The target is a nucleotidyltransferase family protein from Pseudomonadota. The site spans two helical stretches and their adjoining loops, a surface that mixes charged and hydrophobic side chains.

Target sequence: MIMNEKYLVDTISSVPEIMELLTILNDVELPNHYLAGGSITQAVWNRKLGNEPLYRVKDFDVVYFDQDEAMSEKEYEFLINSGKRHSVPVDVKNQAKVHEWYGKKFGNNIAPLTESEDGIRMWLPCFAVGVRLVKGAVNVFEPFGLEDQANMIIRPNKTAMSRENYDSMNRSFKQRWPNIEIKDW

Starting design, a 64-residue minibinder: SSSSLSLRNGTRAERREAGRQQIIRFLERYGLEAPLEAYLPTDWENLSPEDRQRLRDAIAAARQ

The predicted pose of the binder on its target:
């Protein structure tokens, strides 16, 4: 829905630290990048609840896709985090390499991804959102739309998670967001 | 036996040089000029704490 996208874009645009980050991601020439995931949705939820957008945001998640590895994941993360005083830390993940570690972390293997968007599609619908600056404007990738984000709904995405993982995550989300609606597995 | 197919552009050395040039362009966007790129290491994975701090300070100064 266009109103939900406008709300997201307005929220992102109102946060100087986020806009600075989006600019840095372009300036470093990070391939196929998005600022993505929970921190974006947390900013929207904070605003809906009358909090500062970055209230209790612990890190920013940045995804990109680069098979050449002209710069490593650690090198990008270092550059992006460098010089940022008093800023939320940025976690940077090359989606071309996710299959190399995913099985150890989450208990199931995945096929190699082909673009950053593949990684985002694996997340819970309310968190499956990416933003980046394109020609000075905030561009939004929303493979499942923004209704779950807008309505504070947690819905499972069974493609890359277990019931146990979903239940564990939800205990934390309910504590932080008492108004959240959690859909059954 | 070249059984491996690579989708990468160029040799590893050529790709790492492209990465070094990418860093130089990043620094130039923030007004840092010539001398810093002469001191950038070619092996980012083995940056010393001192080299990391020097580069951090350069980036921070450029962003002021």

Every structure and binding outcome here is predicted rather than measured. Each candidate makes replacements in the binder and is compared with the incumbent, the best design so far.

## Alanine in an early loop

What does R8A do? Predicted affinity decreases. Binder R8 forms a salt bridge with target E69 and a hydrogen bond to the backbone of Q67. Alanine can make neither and only grazes target D68, which probably explains the drop. The starting design stays.

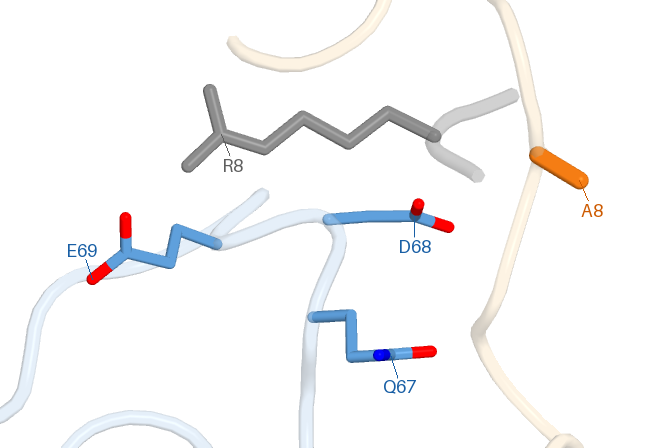
R8A near target Q67, D68 and E69, with the old side chain gray, the new one orange and target residues blue. Only one of the repeated predictions is pictured each time, with dashes for its possible hydrogen bonds; a bond that most other predictions lack is treated as absent in the text.

## Histidine and methionine

How do R8H and R29M fare together? Computed binding goes down sharply, and the candidate cannot be placed reliably. In the incumbent, loop residue R8 pairs with target E69, while R29 in helix 1 bonds to the backbone of target D27 and pairs with E29. Giving up two positive charges beside acidic partners is a plausible cause, though their shares cannot be separated. Neither replacement is kept.

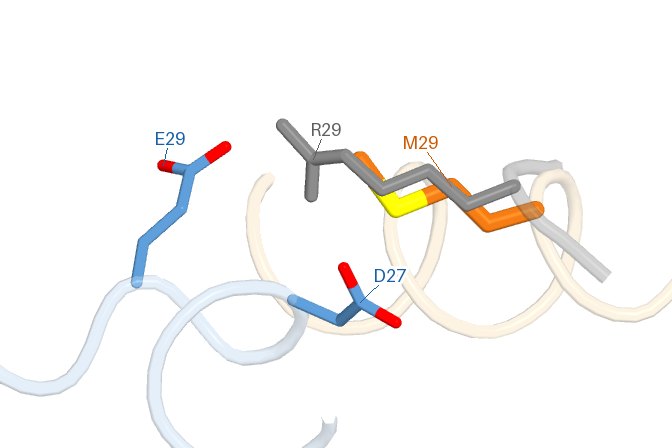
R29M beside target D27 and E29.

## Moving an arginine

What about R15N in helix 1 with E45R in a loop? Predicted affinity is about level. Asparagine preserves the packing and backbone hydrogen bond that binder R15 makes with target D68. R45 gains a salt bridge to target E75 and a bond to the backbone of A70, while binder N9 stops packing against D68. The added contacts bring no clear gain, and the incumbent remains.

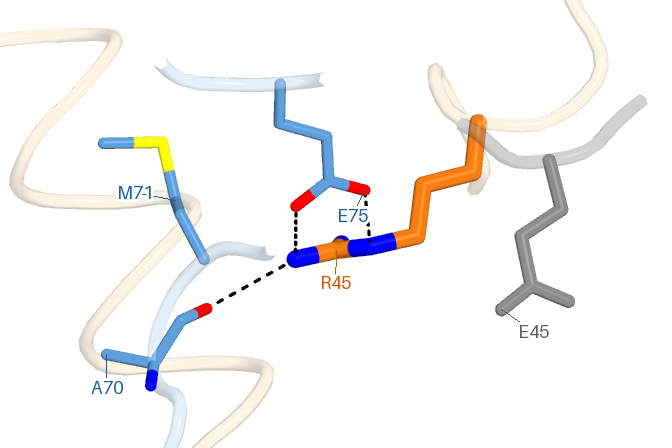
E45R near target A70, M71 and E75, with the old binder laid onto the new pose.

## An aromatic ring at position 25

How does R25F affect helix 1? The candidate is a much poorer predicted binder and is dropped. Binder R25 forms a salt bridge with target E29, which an uncharged ring cannot do. That loss may be the cause, but the modelled placement is too uncertain to show where the phenylalanine goes.

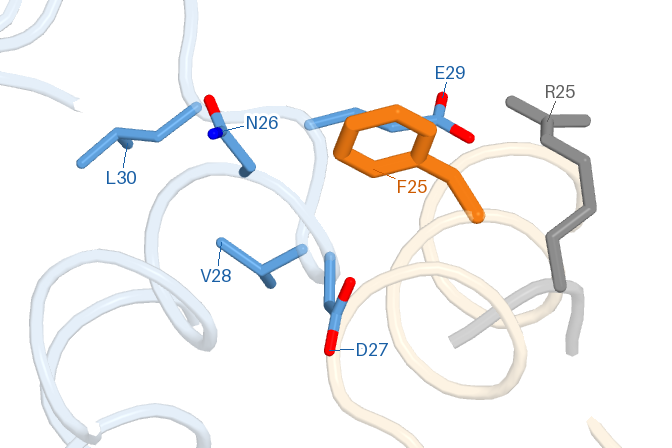
R25F near target N26, D27, V28, E29 and L30, with the variant laid onto the earlier pose.

## Glutamate at position 26

What happens with F26E, one residue along? Computed binding falls steeply, with no dependable arrangement for the complex. The binder's ring rests against target D27 and V28. Glutamate would remove that broad nonpolar surface and put a negative charge beside D27, both likely penalties. F26 stays.

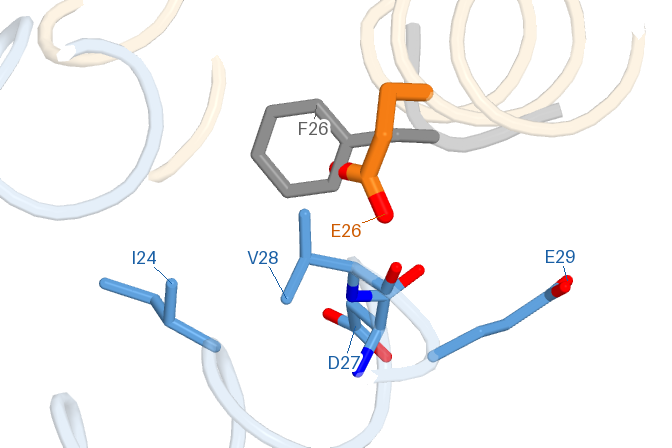
F26E near target I24, D27, V28 and E29, with the variant laid onto the earlier pose.

## Two hydrophobic positions in helix 1

How does the binder respond to I23N with F26M? Predicted affinity decreases greatly, and the docking becomes uncertain. Binder I23 lies against target M71 and L79, a greasy setting that may suit a polar amide badly. Methionine remains hydrophobic but lacks the flat ring that F26 presents to target D27 and V28. Either replacement could be responsible, and both are discarded.

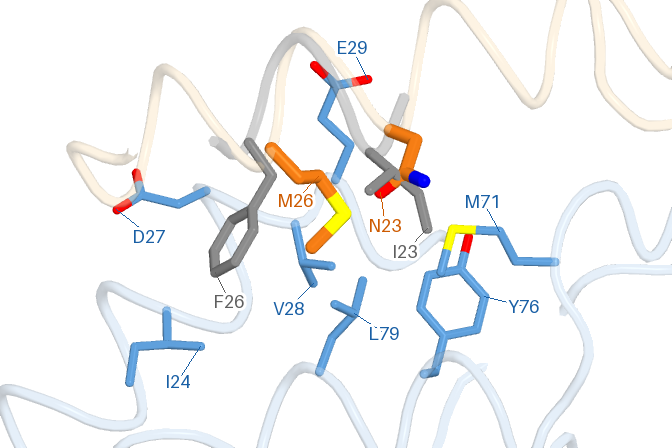
F26M and I23N near target I24, D27, V28, E29, M71, Y76 and L79, with the variant laid onto the earlier pose.

## Serine and arginine

What comes of R8S in the early loop plus L55R in helix 3? This is a poorer predicted binder, with no trustworthy placement. Serine cannot reproduce the salt bridge to target E69, and L55R puts a charge where leucine packs against target F78. The result agrees with R8A, although L55R may contribute. The incumbent holds.

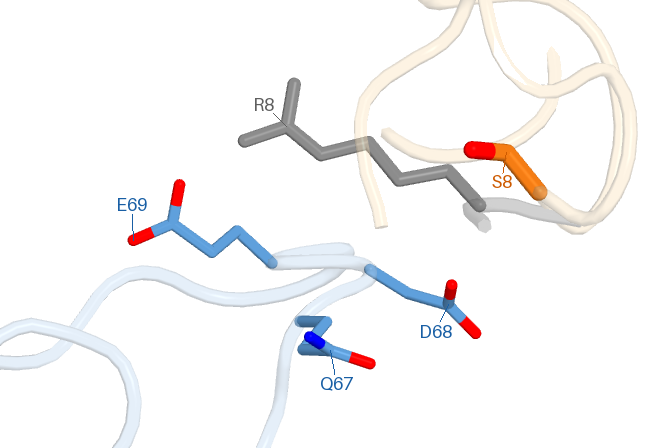
R8S near target Q67, D68 and E69.

## Proline within helix 1

What is the effect of G19P? Computed binding goes down, and the binder's position is left in doubt. Binder G19 just brushes target A70 and M71. Proline adds bulk and lacks the backbone NH that a helix uses for hydrogen bonding, so it may crowd the target or bend the helix. Glycine is retained.

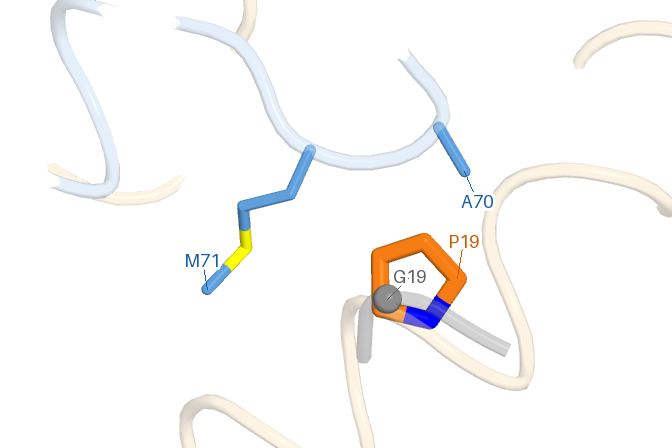
G19P beside target A70 and M71.

## An early loop and helix 3

How do L5P in the loop and R52E in helix 3 perform? Predicted affinity increases greatly, and this candidate becomes the incumbent.

Neither new residue touches the target consistently, and binder position 52 gives up its packing against target F78. The binder shifts, bringing its R15 against target A70, its F26 against G83 and its L27 against L79, while its Q22 loses hydrogen bonds to E29 and Y76. The benefit may come from this reseating, but the contacts do not reveal which replacement drives it.

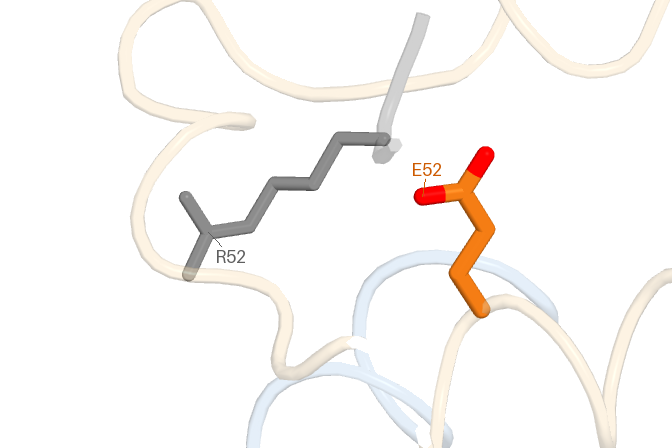
R52E, with the old binder laid onto the new pose and no target residue close enough to draw.

## A replacement in each helix

What follows from Q22R, P41A and A60E? The candidate is a far better predicted binder, and all three are carried forward.

Like glutamine, binder R22 bonds to the backbone of target V28 and packs against M71. It also hydrogen-bonds to Y76 and the E29 backbone, plausibly thanks to its longer reach and extra donors. P41A gives up contact with target E77, and position 60 makes no lasting contact before or after. The binder moves again, settling its P35 against target F78 and S82 and its W44 against K74. R22 is an appealing explanation, but its effect is not isolated.

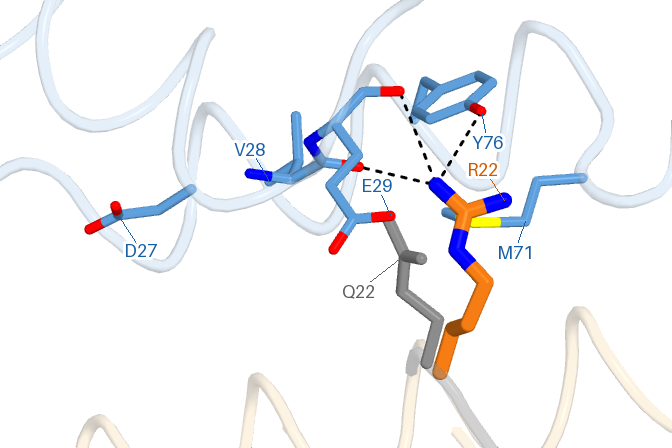
Q22R among target D27, V28, E29, M71 and Y76.

## Threonine, valine and glutamine

Where do R22T and L27V in helix 1, plus L32Q in the following loop, lead? Computed binding goes down a long way. Threonine loses the arginine's hydrogen bonds and barely reaches target V28. V27 only skims target L79, and Q32 only skims S82, where the two leucines had packed. Thinning three contacts at once probably outweighs the few gained elsewhere, and the incumbent stands.

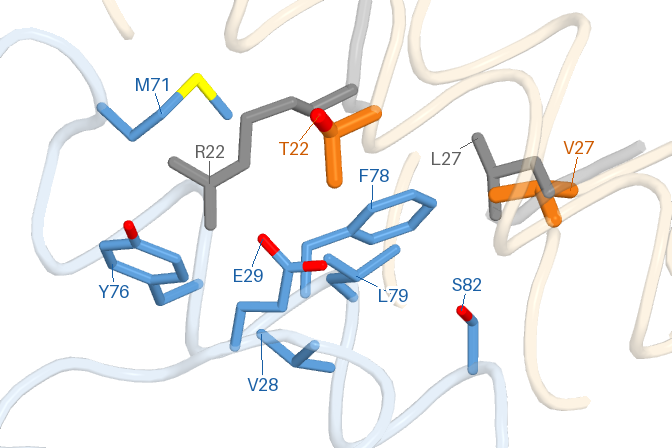
R22T and L27V near target V28, E29, M71, Y76, F78, L79 and S82.

## Alanine at position 23

What does I23A do by itself? Predicted affinity increases, making this the new incumbent. Isoleucine touches target M71, E75 and L79, whereas alanine keeps only L79. Elsewhere, binder R22 gains a salt bridge to target E29, binder F26 packs against I24, and binder Y39 hydrogen-bonds to E75. A small, helix-friendly side chain may let its neighbours fit better. The earlier I23N candidate differed in polarity, partner replacement and background, so it does not contradict this.

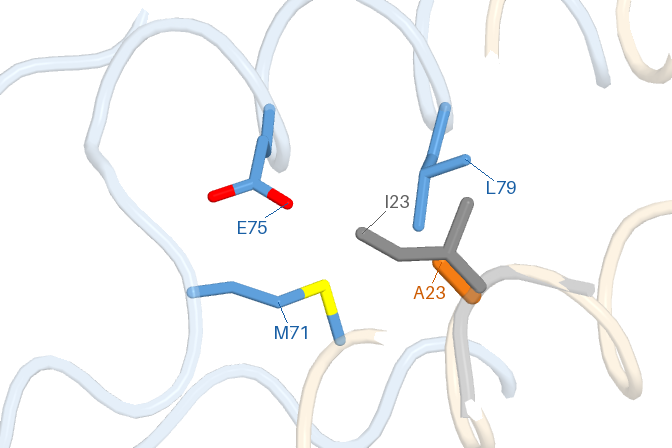
I23A near target M71, E75 and L79.

## Histidine at position 44

How does W44H fare in its loop? Computed binding is essentially unchanged. Tryptophan lies across target K74, E75 and F78, while the smaller histidine touches only E75. Those extra contacts appear dispensable, but with nothing gained, W44 stays.

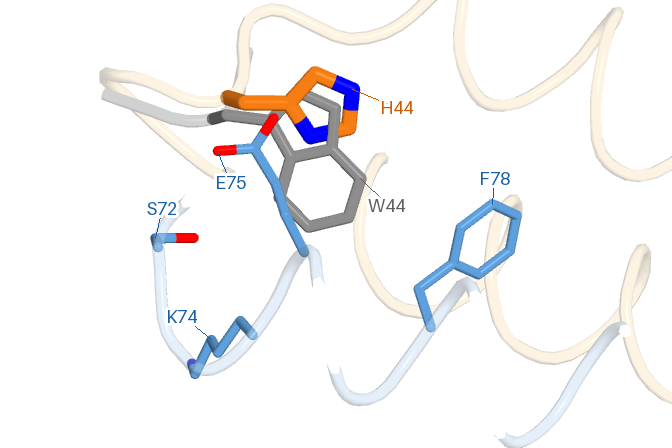
W44H near target S72, K74, E75 and F78.

## Three aliphatic side chains

What happens when F26L, A38L and W44V are combined? The result is a much poorer predicted binder, and it is set aside. The pose shifts, and binder L26 keeps target D27 and V28 but loses I24 and L79. L38 in helix 2 hardly touches target F78, just like alanine, and V44 loses target K74. Given the tolerance for W44H, the missing F26 ring is a reasonable suspect, though unproven.

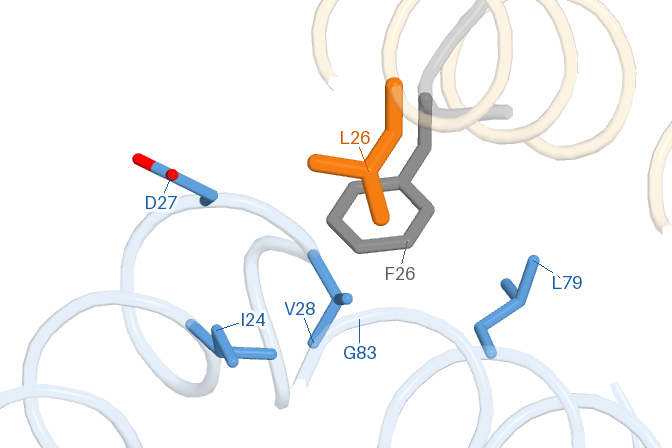
F26L near target I24, D27, V28, L79 and G83.

## Serine in helix 2

What does P35S change? Predicted affinity stays about the same. Serine keeps the packing against target F78 and trades packing against S82 for a hydrogen bond to it, while binder I59 loses its own contact with S82. The exchange seems even, and proline remains.

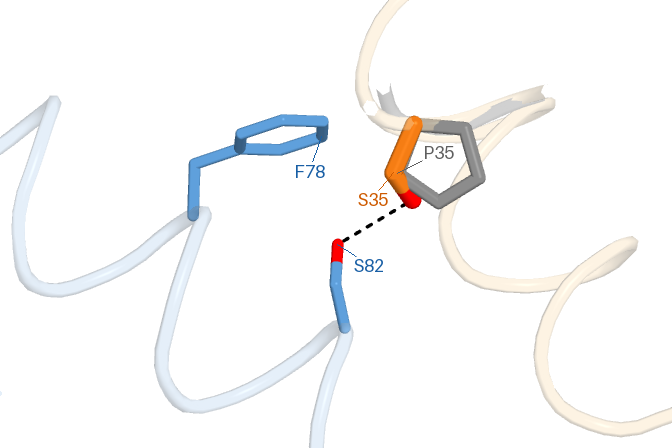
P35S beside target F78 and S82.

## What this target favors

The best design carries L5P, Q22R, I23A, P41A, R52E and A60E. It is a far better predicted binder than the start, with a confidently modelled interface.

Final sequence: SSSSPSLRNGTRAERREAGRQRAIRFLERYGLEAPLEAYLATDWENLSPEDEQRLRDAIEAARQ

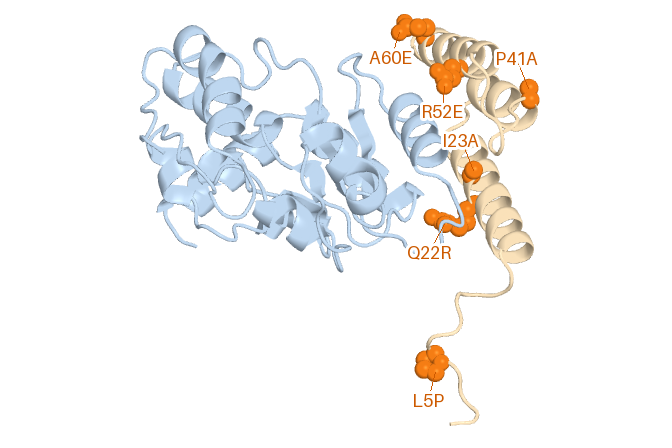
The final complex, with the target pale blue, the binder pale orange and side chains that differ from the start shown as orange spheres.

The predictions favor arginines and other hydrogen-bond donors facing the target's acidic stretches. Binder R15 and R16 engage target D68, A70 and E75, while binder R29 and Y30 engage D27. Binder R22 ties together target V28, E29, M71 and Y76. R8 and R25 matter in the starting pose, although neither is among the final design's main contacts.

They also favor well-fitted hydrophobic packing: an aromatic ring at binder position 26 against target I24, D27, V28 and L79, with a small alanine at 23 and leucine at 27 meeting L79. Binder P35, Y39, W44, L55, A58 and I59 surround target F78, and there is latitude for serine at 35 or histidine at 44.

The modelled outcomes argue against stripping arginines from their acidic partners, replacing the F26 ring, especially with an acid, or putting proline at binder position 19. Fit appears to count for more than size, since a smaller side chain can improve predicted binding and an extra salt bridge need not.